The target was the molybdopterin synthase sulfur carrier subunit from Verrucomicrobiota.

Target sequence: MTVKILFFSLLREIVGKEEVELQVNFEPCTVGSILNQVYIQWPSLKDWDSSILISLDLDYVNREVEVVDGQVIALMPPLQGG

Starting nanobody binder, numbered sequentially rather than by an antibody scheme: QVQLVESGGGLVQVGGSLRLSCVVSGSNVRFLLIGWYRQAPGKRREMVADILFDGIPDYAGSVKGRFTISRDNAKKTSYLQMNNVKPEDTGVYYCRLSDRGSYWGQGTQVTVSS

Predicted starting complex, target first:
Amino acid sequence: MTVKILFFSLLREIVGKEEVELQVNFEPCTVGSILNQVYIQWPSLKDWDSSILISLDLDYVNREVEVVDGQVIALMPPLQGG
Amino acid sequence: QVQLVESGGGLVQVGGSLRLSCVVSGSNVRFLLIGWYRQAPGKRREMVADILFDGIPDYAGSVKGRFTISRDNAKKTSYLQMNNVKPEDTGVYYCRLSDRGSYWGQGTQVTVSS
Repeated sequence: MTVKILFFSLLREIVGKEEVELQVNFEPCTVGSILNQVYIQWPSLKDWDSSILISLDLDYVNREVEVVDGQVIALMPPLQGG
Repeated sequence: QVQLVESGGGLVQVGGSLRLSCVVSGSNVRFLLIGWYRQAPGKRREMVADILFDGIPDYAGSVKGRFTISRDNAKKTSYLQMNNVKPEDTGVYYCRLSDRGSYWGQGTQVTVSS
């Protein structure tokens, strides 16, 4: 299946792209498993792993949520605390 | 089919203000991420601001503190309030909707004069 990933804010700068489509071929396909594939392609994002906020379509989610074809993942840094 | 229509561009004096609007129309759009980009003559298109479905905004460093992005989910509309404009803000401003598909408006010209 193919998953669209949006990179928000400084994550966009780290990746150098605003969005990508990622081919994934494992089951169950979870947010966490997709993030692992993202980190393989962009290892510098892994430094942000503990603080990344994740949305699936219009909902914020944890890494255990399953993803189906046609959904969009957005990745963003944490809200700025100063 | 998804259509984005920008409005509100025009001539503005240095230090002045201008408000841009982008209306999204079409069926089966989730209005996920909407943003504003600009292109000055001879330069590449650059991100100005975008705003997630729940209202969390992001700004380019060059406009932070001067521009404010907002969205009205009921009207599928994004606004860009441009305050304290500078000559370098001159360009064509485009809105972009990022959902499963990615869509661009036709652009609206903003010209900052001294």

All structures and binding effects described here were predicted by computation, not measured in a laboratory.

## Candidate 1: F53P and I56F

Swapping F53P and I56F into the binder's CDR2 gave a large predicted loss, and the starting design remained the parent. F53 had rested against target S55, L58 and Y60, and I56 against target L79. The candidate could not be placed reliably on the target. Proline may have removed a broad packing surface or distorted the loop, but neither swap was tested alone.

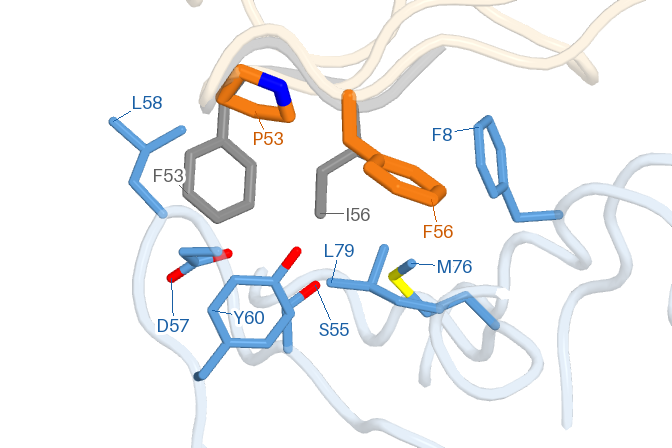
F53P and I56F overlaid on the parent's pose near target S55, L58, Y60 and L79, with old side chains gray, new ones orange and target residues blue. Dashes in these pictures mark polar contacts in a single prediction; the text counts only contacts that most of the models share.

## Candidate 2: S98G and R100Q

The CDR3 swaps S98G and R100Q were expected to hurt badly and were dropped. S98 had touched target L6, while R100 lay against target G70 and V72 and hydrogen-bonded through its backbone to target K4. No dependable model of the complex emerged to show which contacts failed.

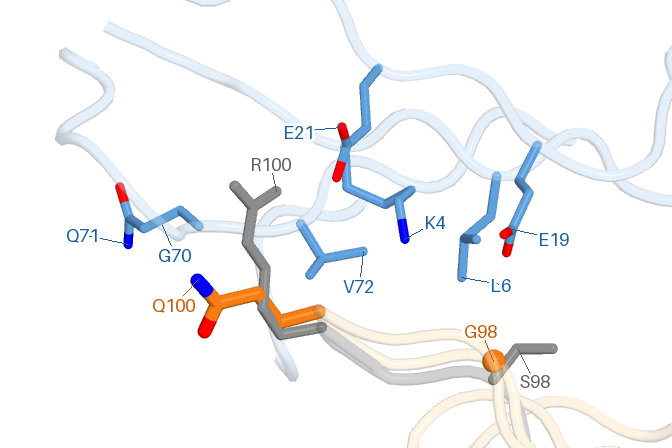
S98G and R100Q with target K4, L6, G70 and V72.

## Candidate 3: I56R

I56R, in CDR2, was predicted to be advantageous, and this candidate became the parent. Isoleucine had reached only target L79. Arginine kept that contact, added packing against target F8 and P77, and hydrogen-bonded to the backbone of target P77 and P78. It probably suited this loop because its long stem could cover nonpolar surface while its tip donated hydrogen bonds to backbone carbonyls.

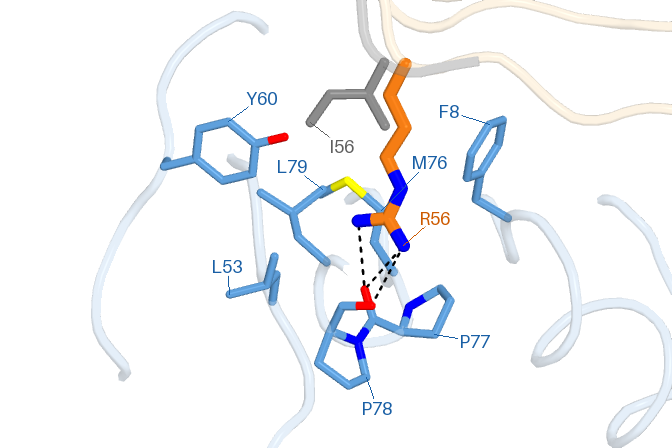
I56R with target F8, P77, P78 and L79.

## Candidate 4: L52D and R96N

Pairing L52D in CDR2 with R96N in CDR3 was predicted to be severely damaging, so the parent stayed. L52 had packed against target F8 and M76, and R96 had formed salt bridges with target E18 and E19. The candidate's position on the target was uncertain. A new charge in a hydrophobic patch and the removal of a complementary charge were both plausible causes.

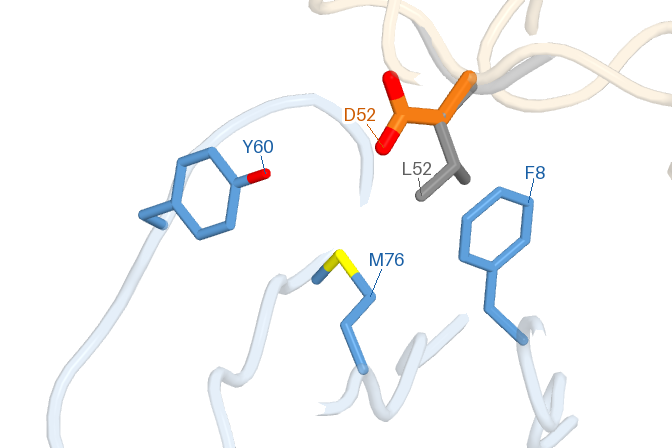
L52D overlaid on the parent's pose beside target F8, Y60 and M76.

## Candidate 5: L33V

The CDR1 swap L33V brought a large predicted loss and was discarded. Leucine had spanned L6 and F8 on a target strand, whereas the shorter valine reached only F8. Binder L32 also lost target L6, and binder R56 and D58 lost target F8, although new contacts appeared at target D57 and S9. Leucine's reach apparently helped seat the surrounding hydrophobic cluster.

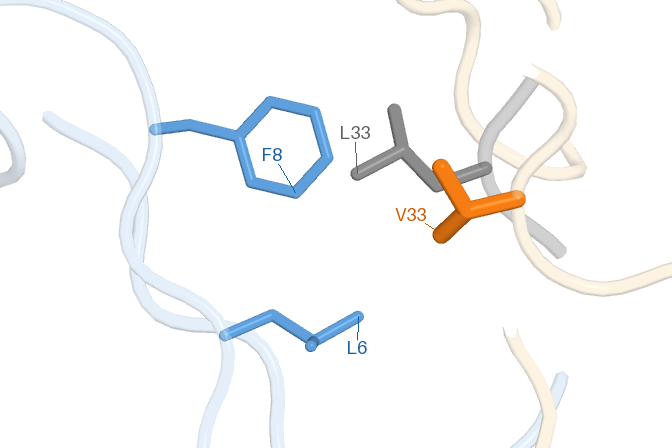
L33V with target L6 and F8.

## Candidate 6: S98G

On its own, S98G in CDR3 was expected to hurt greatly and was not kept. Glycine only grazed target L6, where serine had packed. Target E18 also lost its salt bridge with binder R96 and its packing against binder Y37. Glycine's flexibility may have unsettled the loop, spreading the effect beyond the swapped residue.

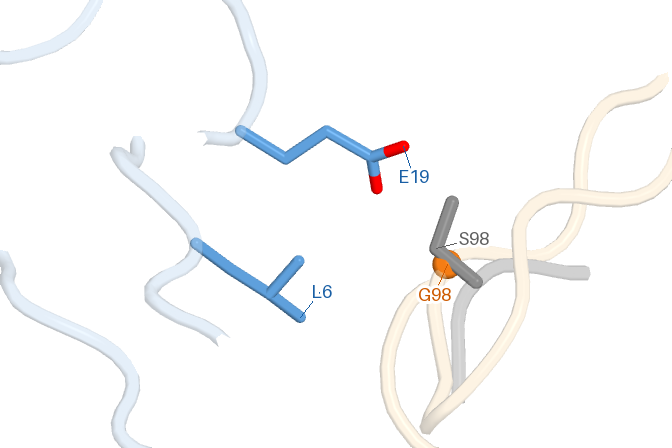
S98G with target L6 and E19.

## Candidate 7: R96A and S102D

R96A and S102D, both in CDR3, produced a large predicted loss, leaving the parent in place. R96 had paired with target E18 and E19, while S102 had only brushed target K4 and E19. No reliable binding arrangement was found. Removing a positive charge and adding a negative one probably made the loop a poor match for the two glutamates.

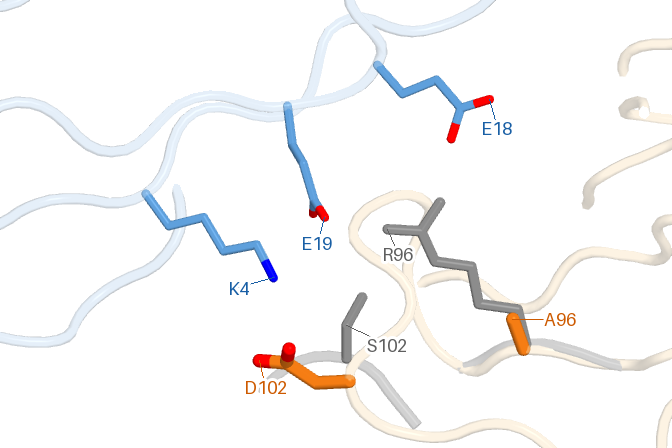
R96A and S102D overlaid on the parent's pose near target K4, E18 and E19.

## Candidate 8: D54S and G101F

D54S in CDR2 and G101F in CDR3 were together expected to help, and both entered the parent. Serine preserved aspartate's hydrogen bond and packing with target Y60, and phenylalanine, like glycine, hardly met target K4. Elsewhere, binder R30 gained packing against target D57, and target K4 gained a hydrogen bond with binder S102 while losing one with the backbone of binder R100. The benefit may have been indirect and could not be assigned to either swap.

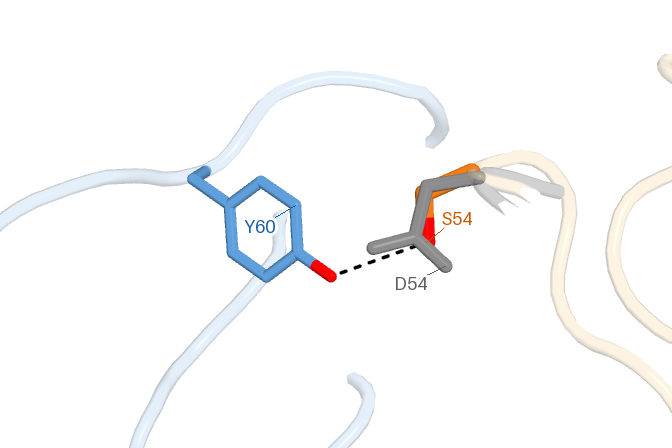
D54S with target Y60.

## Candidate 9: S98N

The CDR3 swap S98N was predicted to be tolerated, with no clear change, and the parent kept serine. Asparagine traded packing against target L6 for hydrogen bonds to target K4 and E19, while binder S102 lost its bonds to those same residues. The new bonds thus seemed to replace existing ones without adding to the interface.

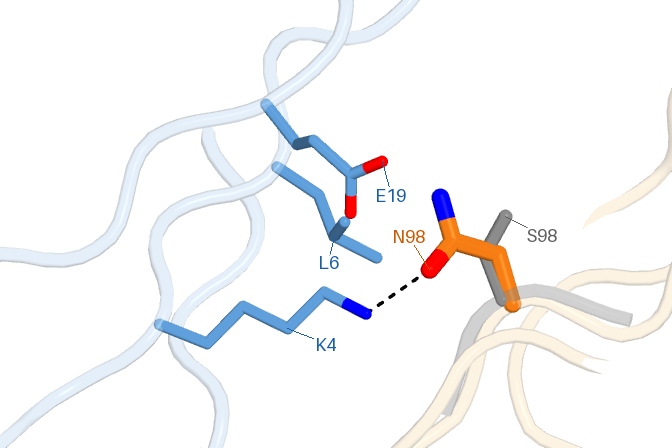
S98N with target K4, L6 and E19.

## Candidate 10: F101M and S102G

Combining F101M and S102G in CDR3 was predicted to be highly damaging, and neither was retained. Position 101 stayed at the fringe of target K4, but glycine lost serine's hydrogen bonds to target K4 and E19. New hydrogen bonds, from binder R30 to the backbone of target G70 and from the backbone of binder R100 to target K4, did not compensate. The missing hydroxyl was a likely cause, though methionine could have contributed.

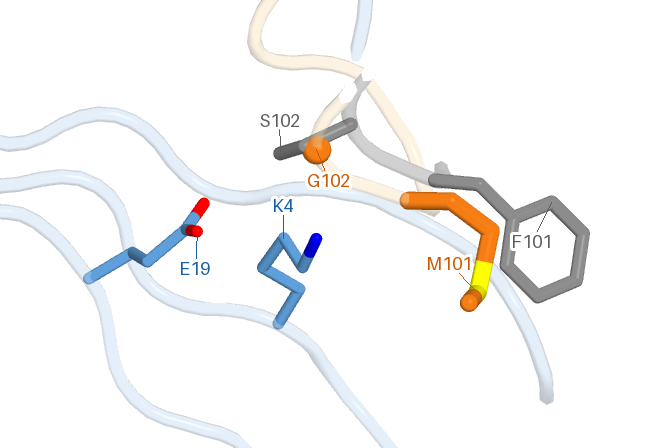
F101M and S102G with target K4 and E19.

## Candidate 11: F31L and G55D

F31L in CDR1 and G55D in CDR2 yielded a predicted gain and were carried forward. Neither position made lasting contact with the target before or after. Elsewhere, binder D50 gained packing against target F8, binder F53 reached target D59, and the backbone of binder R100 bonded to target K4 again, while binder S98 lost target L6. The loops may have settled differently, but no direct contact explained the result.

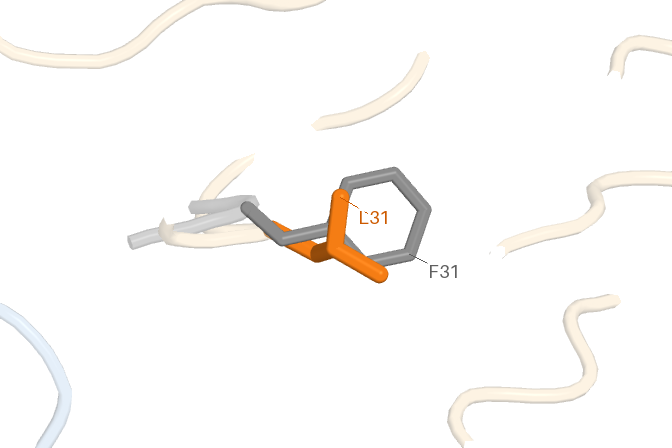
F31L, with no target residue near enough to be drawn.

## Candidate 12: R56E and R100Y

R56E in CDR2 with R100Y in CDR3 was expected to hurt substantially and was set aside. In this parent, R56 lay against target F8, M76 and L79 and bonded to the backbone of target P77. Glutamate kept only the L79 contact. Y100 added packing against target K4 and V72, but binder D99 lost its backbone bond to K4. Glutamate's shorter reach and inability to donate a hydrogen bond plausibly mattered, although the swaps were not separated.

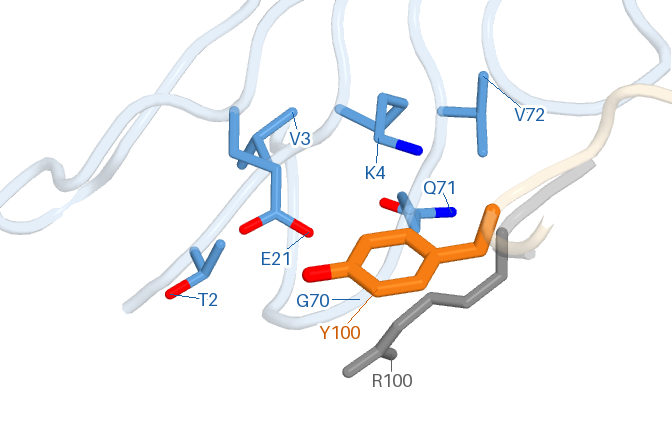
R100Y with target K4, G70 and V72.

## Candidate 13: S54D and R56L

The CDR2 swaps S54D and R56L led to a predicted loss, so the parent was unchanged. Aspartate maintained the contacts with target Y60. Leucine still covered target F8, M76 and L79 but could not bond to the backbone of target P77. This suggested that packing alone did not replace arginine, though the return to aspartate may also have had a cost.

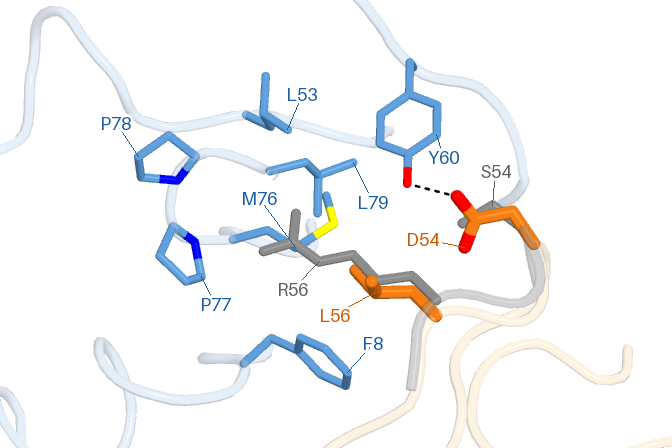
S54D and R56L with target F8, Y60, M76, P77 and L79.

## Candidate 14: R56H

The single CDR2 swap R56H was predicted to be damaging and was dropped. Histidine held on to target L79 but lost target F8, M76 and the P77 backbone bond, and binder F53 slipped off target Y60. Although histidine can donate hydrogen bonds, it was probably too short to span the same surface.

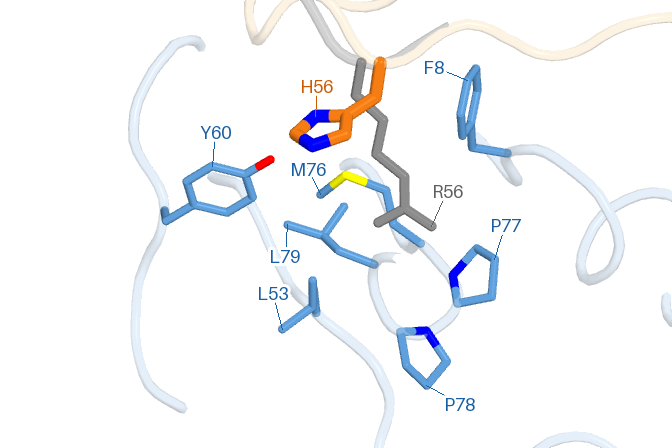
R56H with target F8, Y60, M76, P77 and L79.

## Candidate 15: L52V and F53L

With L52V and F53L in CDR2, the predicted loss was large and the parent stood. L52 had contacted target F8 and M76, and F53 had covered target S55, L58, D59 and Y60. The candidate had no trustworthy placement on the target. Both replacements were hydrophobic but smaller, suggesting that size and shape mattered at one or both positions.

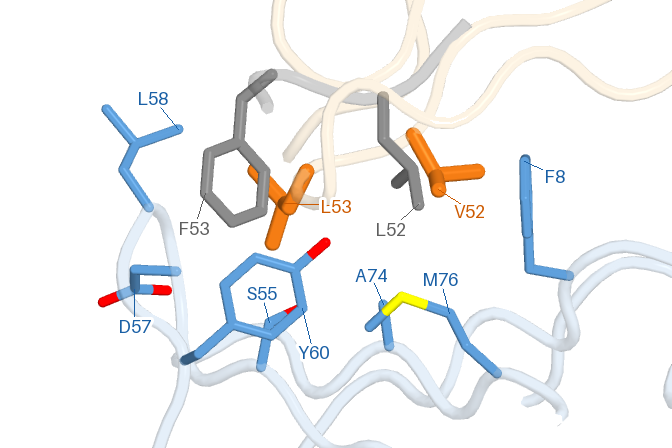
L52V and F53L overlaid on the parent's pose near target F8, S55, L58, Y60 and M76.

## Candidate 16: S54D and D99S

S54D in CDR2 plus D99S in CDR3 was expected to hurt and was not adopted. Both positions kept their contacts, 54 with target Y60 and 99 through its backbone with target K4. Binder L32 and S98 gained packing against target L6, while L32 lost target D57 and binder F53 lost target D59. Aspartate at 54 might have been less welcome near that acidic target loop, but the contacts did not settle the cause.

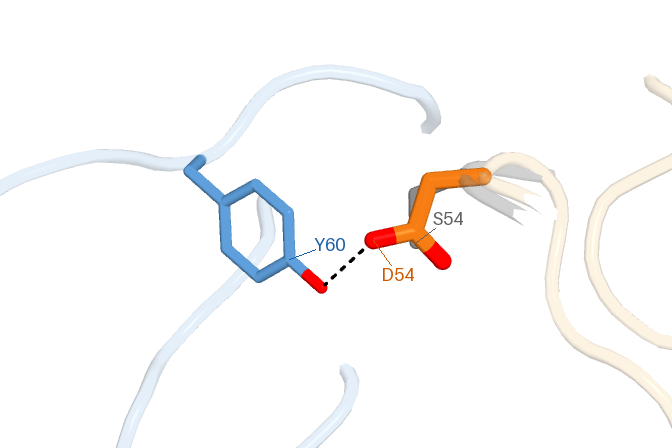
S54D with target Y60.

## Candidate 17: R56G

R56G, in CDR2, was predicted to be strongly damaging, and arginine stayed. Glycine gave up the packing against target F8, M76 and L79 and the bond to the target P77 backbone. Binder D55 picked up target M76, but binder F53 lost target D59 and Y60. Arginine therefore seemed both to grip the target and to support the rest of CDR2.

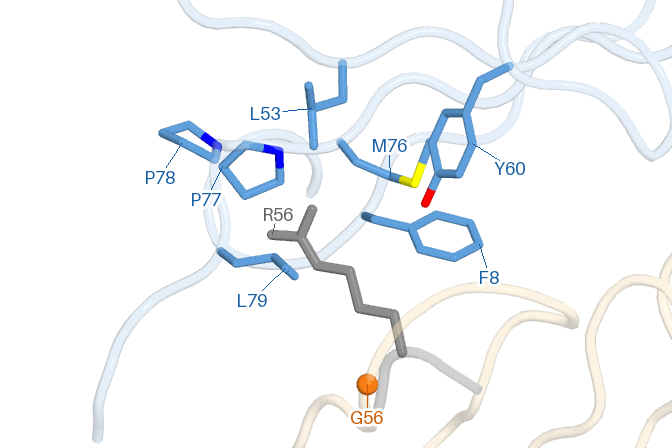
R56G with target F8, Y60, M76, P77 and L79.

## Candidate 18: S54R and R100F

S54R in CDR2 and R100F in CDR3 resulted in a large predicted loss and were not kept. R54 lost serine's hydrogen bond and only skimmed target Y60, which binder F53 also lost. F100 kept the backbone bond to target K4 and spread over target T2, V3, K4, G70 and V72. Disruption around Y60 may have outweighed that wider packing, though neither swap was isolated.

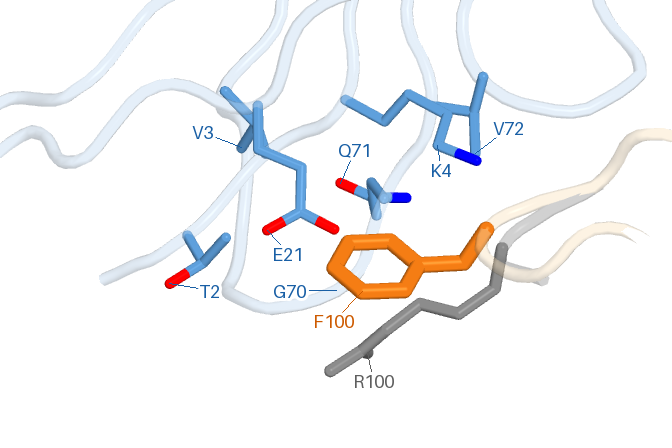
R100F with target T2, V3, K4, G70 and V72.

## The final design

Candidate 11 was the best design overall, with a large predicted gain over the start. It carried F31L, D54S, G55D, I56R and G101F, and its interface was modelled with confidence.

Final sequence: QVQLVESGGGLVQVGGSLRLSCVVSGSNVRLLLIGWYRQAPGKRREMVADILFSDRPDYAGSVKGRFTISRDNAKKTSYLQMNNVKPEDTGVYYCRLSDRFSYWGQGTQVTVSS

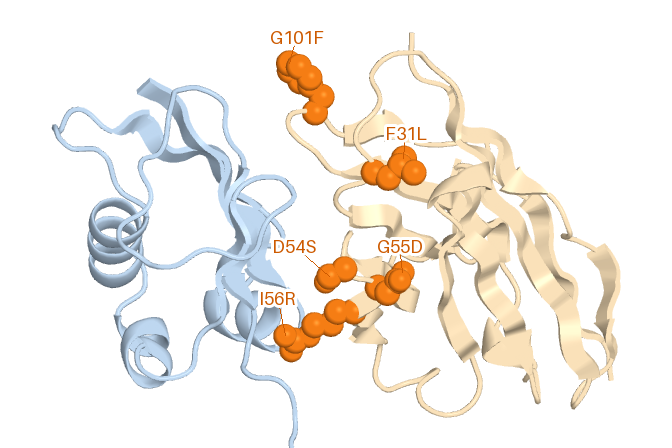
The whole final complex, with the target pale blue, the binder pale orange and the side chains that differ from the start as orange spheres.

## What the target favored

The predictions favored close hydrophobic packing, with binder L33 against target L6 and F8, binder L52 against target F8 and M76, and the ring of binder F53 across target S55 and L58 to Y60. The best-supported preference was for arginine at binder position 56, which combined packing with a hydrogen bond to the target P77 backbone. A small polar residue at binder position 54 maintained the bond to target Y60.

Complementary charges completed the modelled interface: binder R96 with target E18 and E19, binder D50 and D58 with target R12, and binder R30 with target D57. Of these, only R96 was swapped, and never alone. The backbone of binder D99 and R100 held target K4, and binder position 98 accepted serine or asparagine.

The predictions disfavored valine at binder position 33, histidine or glycine at 56, and glycine at 98. Paired swaps also argued, less directly, against shrinking binder residues 52 and 53, placing an acid at 52 or 56, putting arginine at 54, and giving up R96 or S102. Aromatic residues at 100 added contacts but appeared only in candidates with large predicted losses, so wider contact alone was no sign of a better design.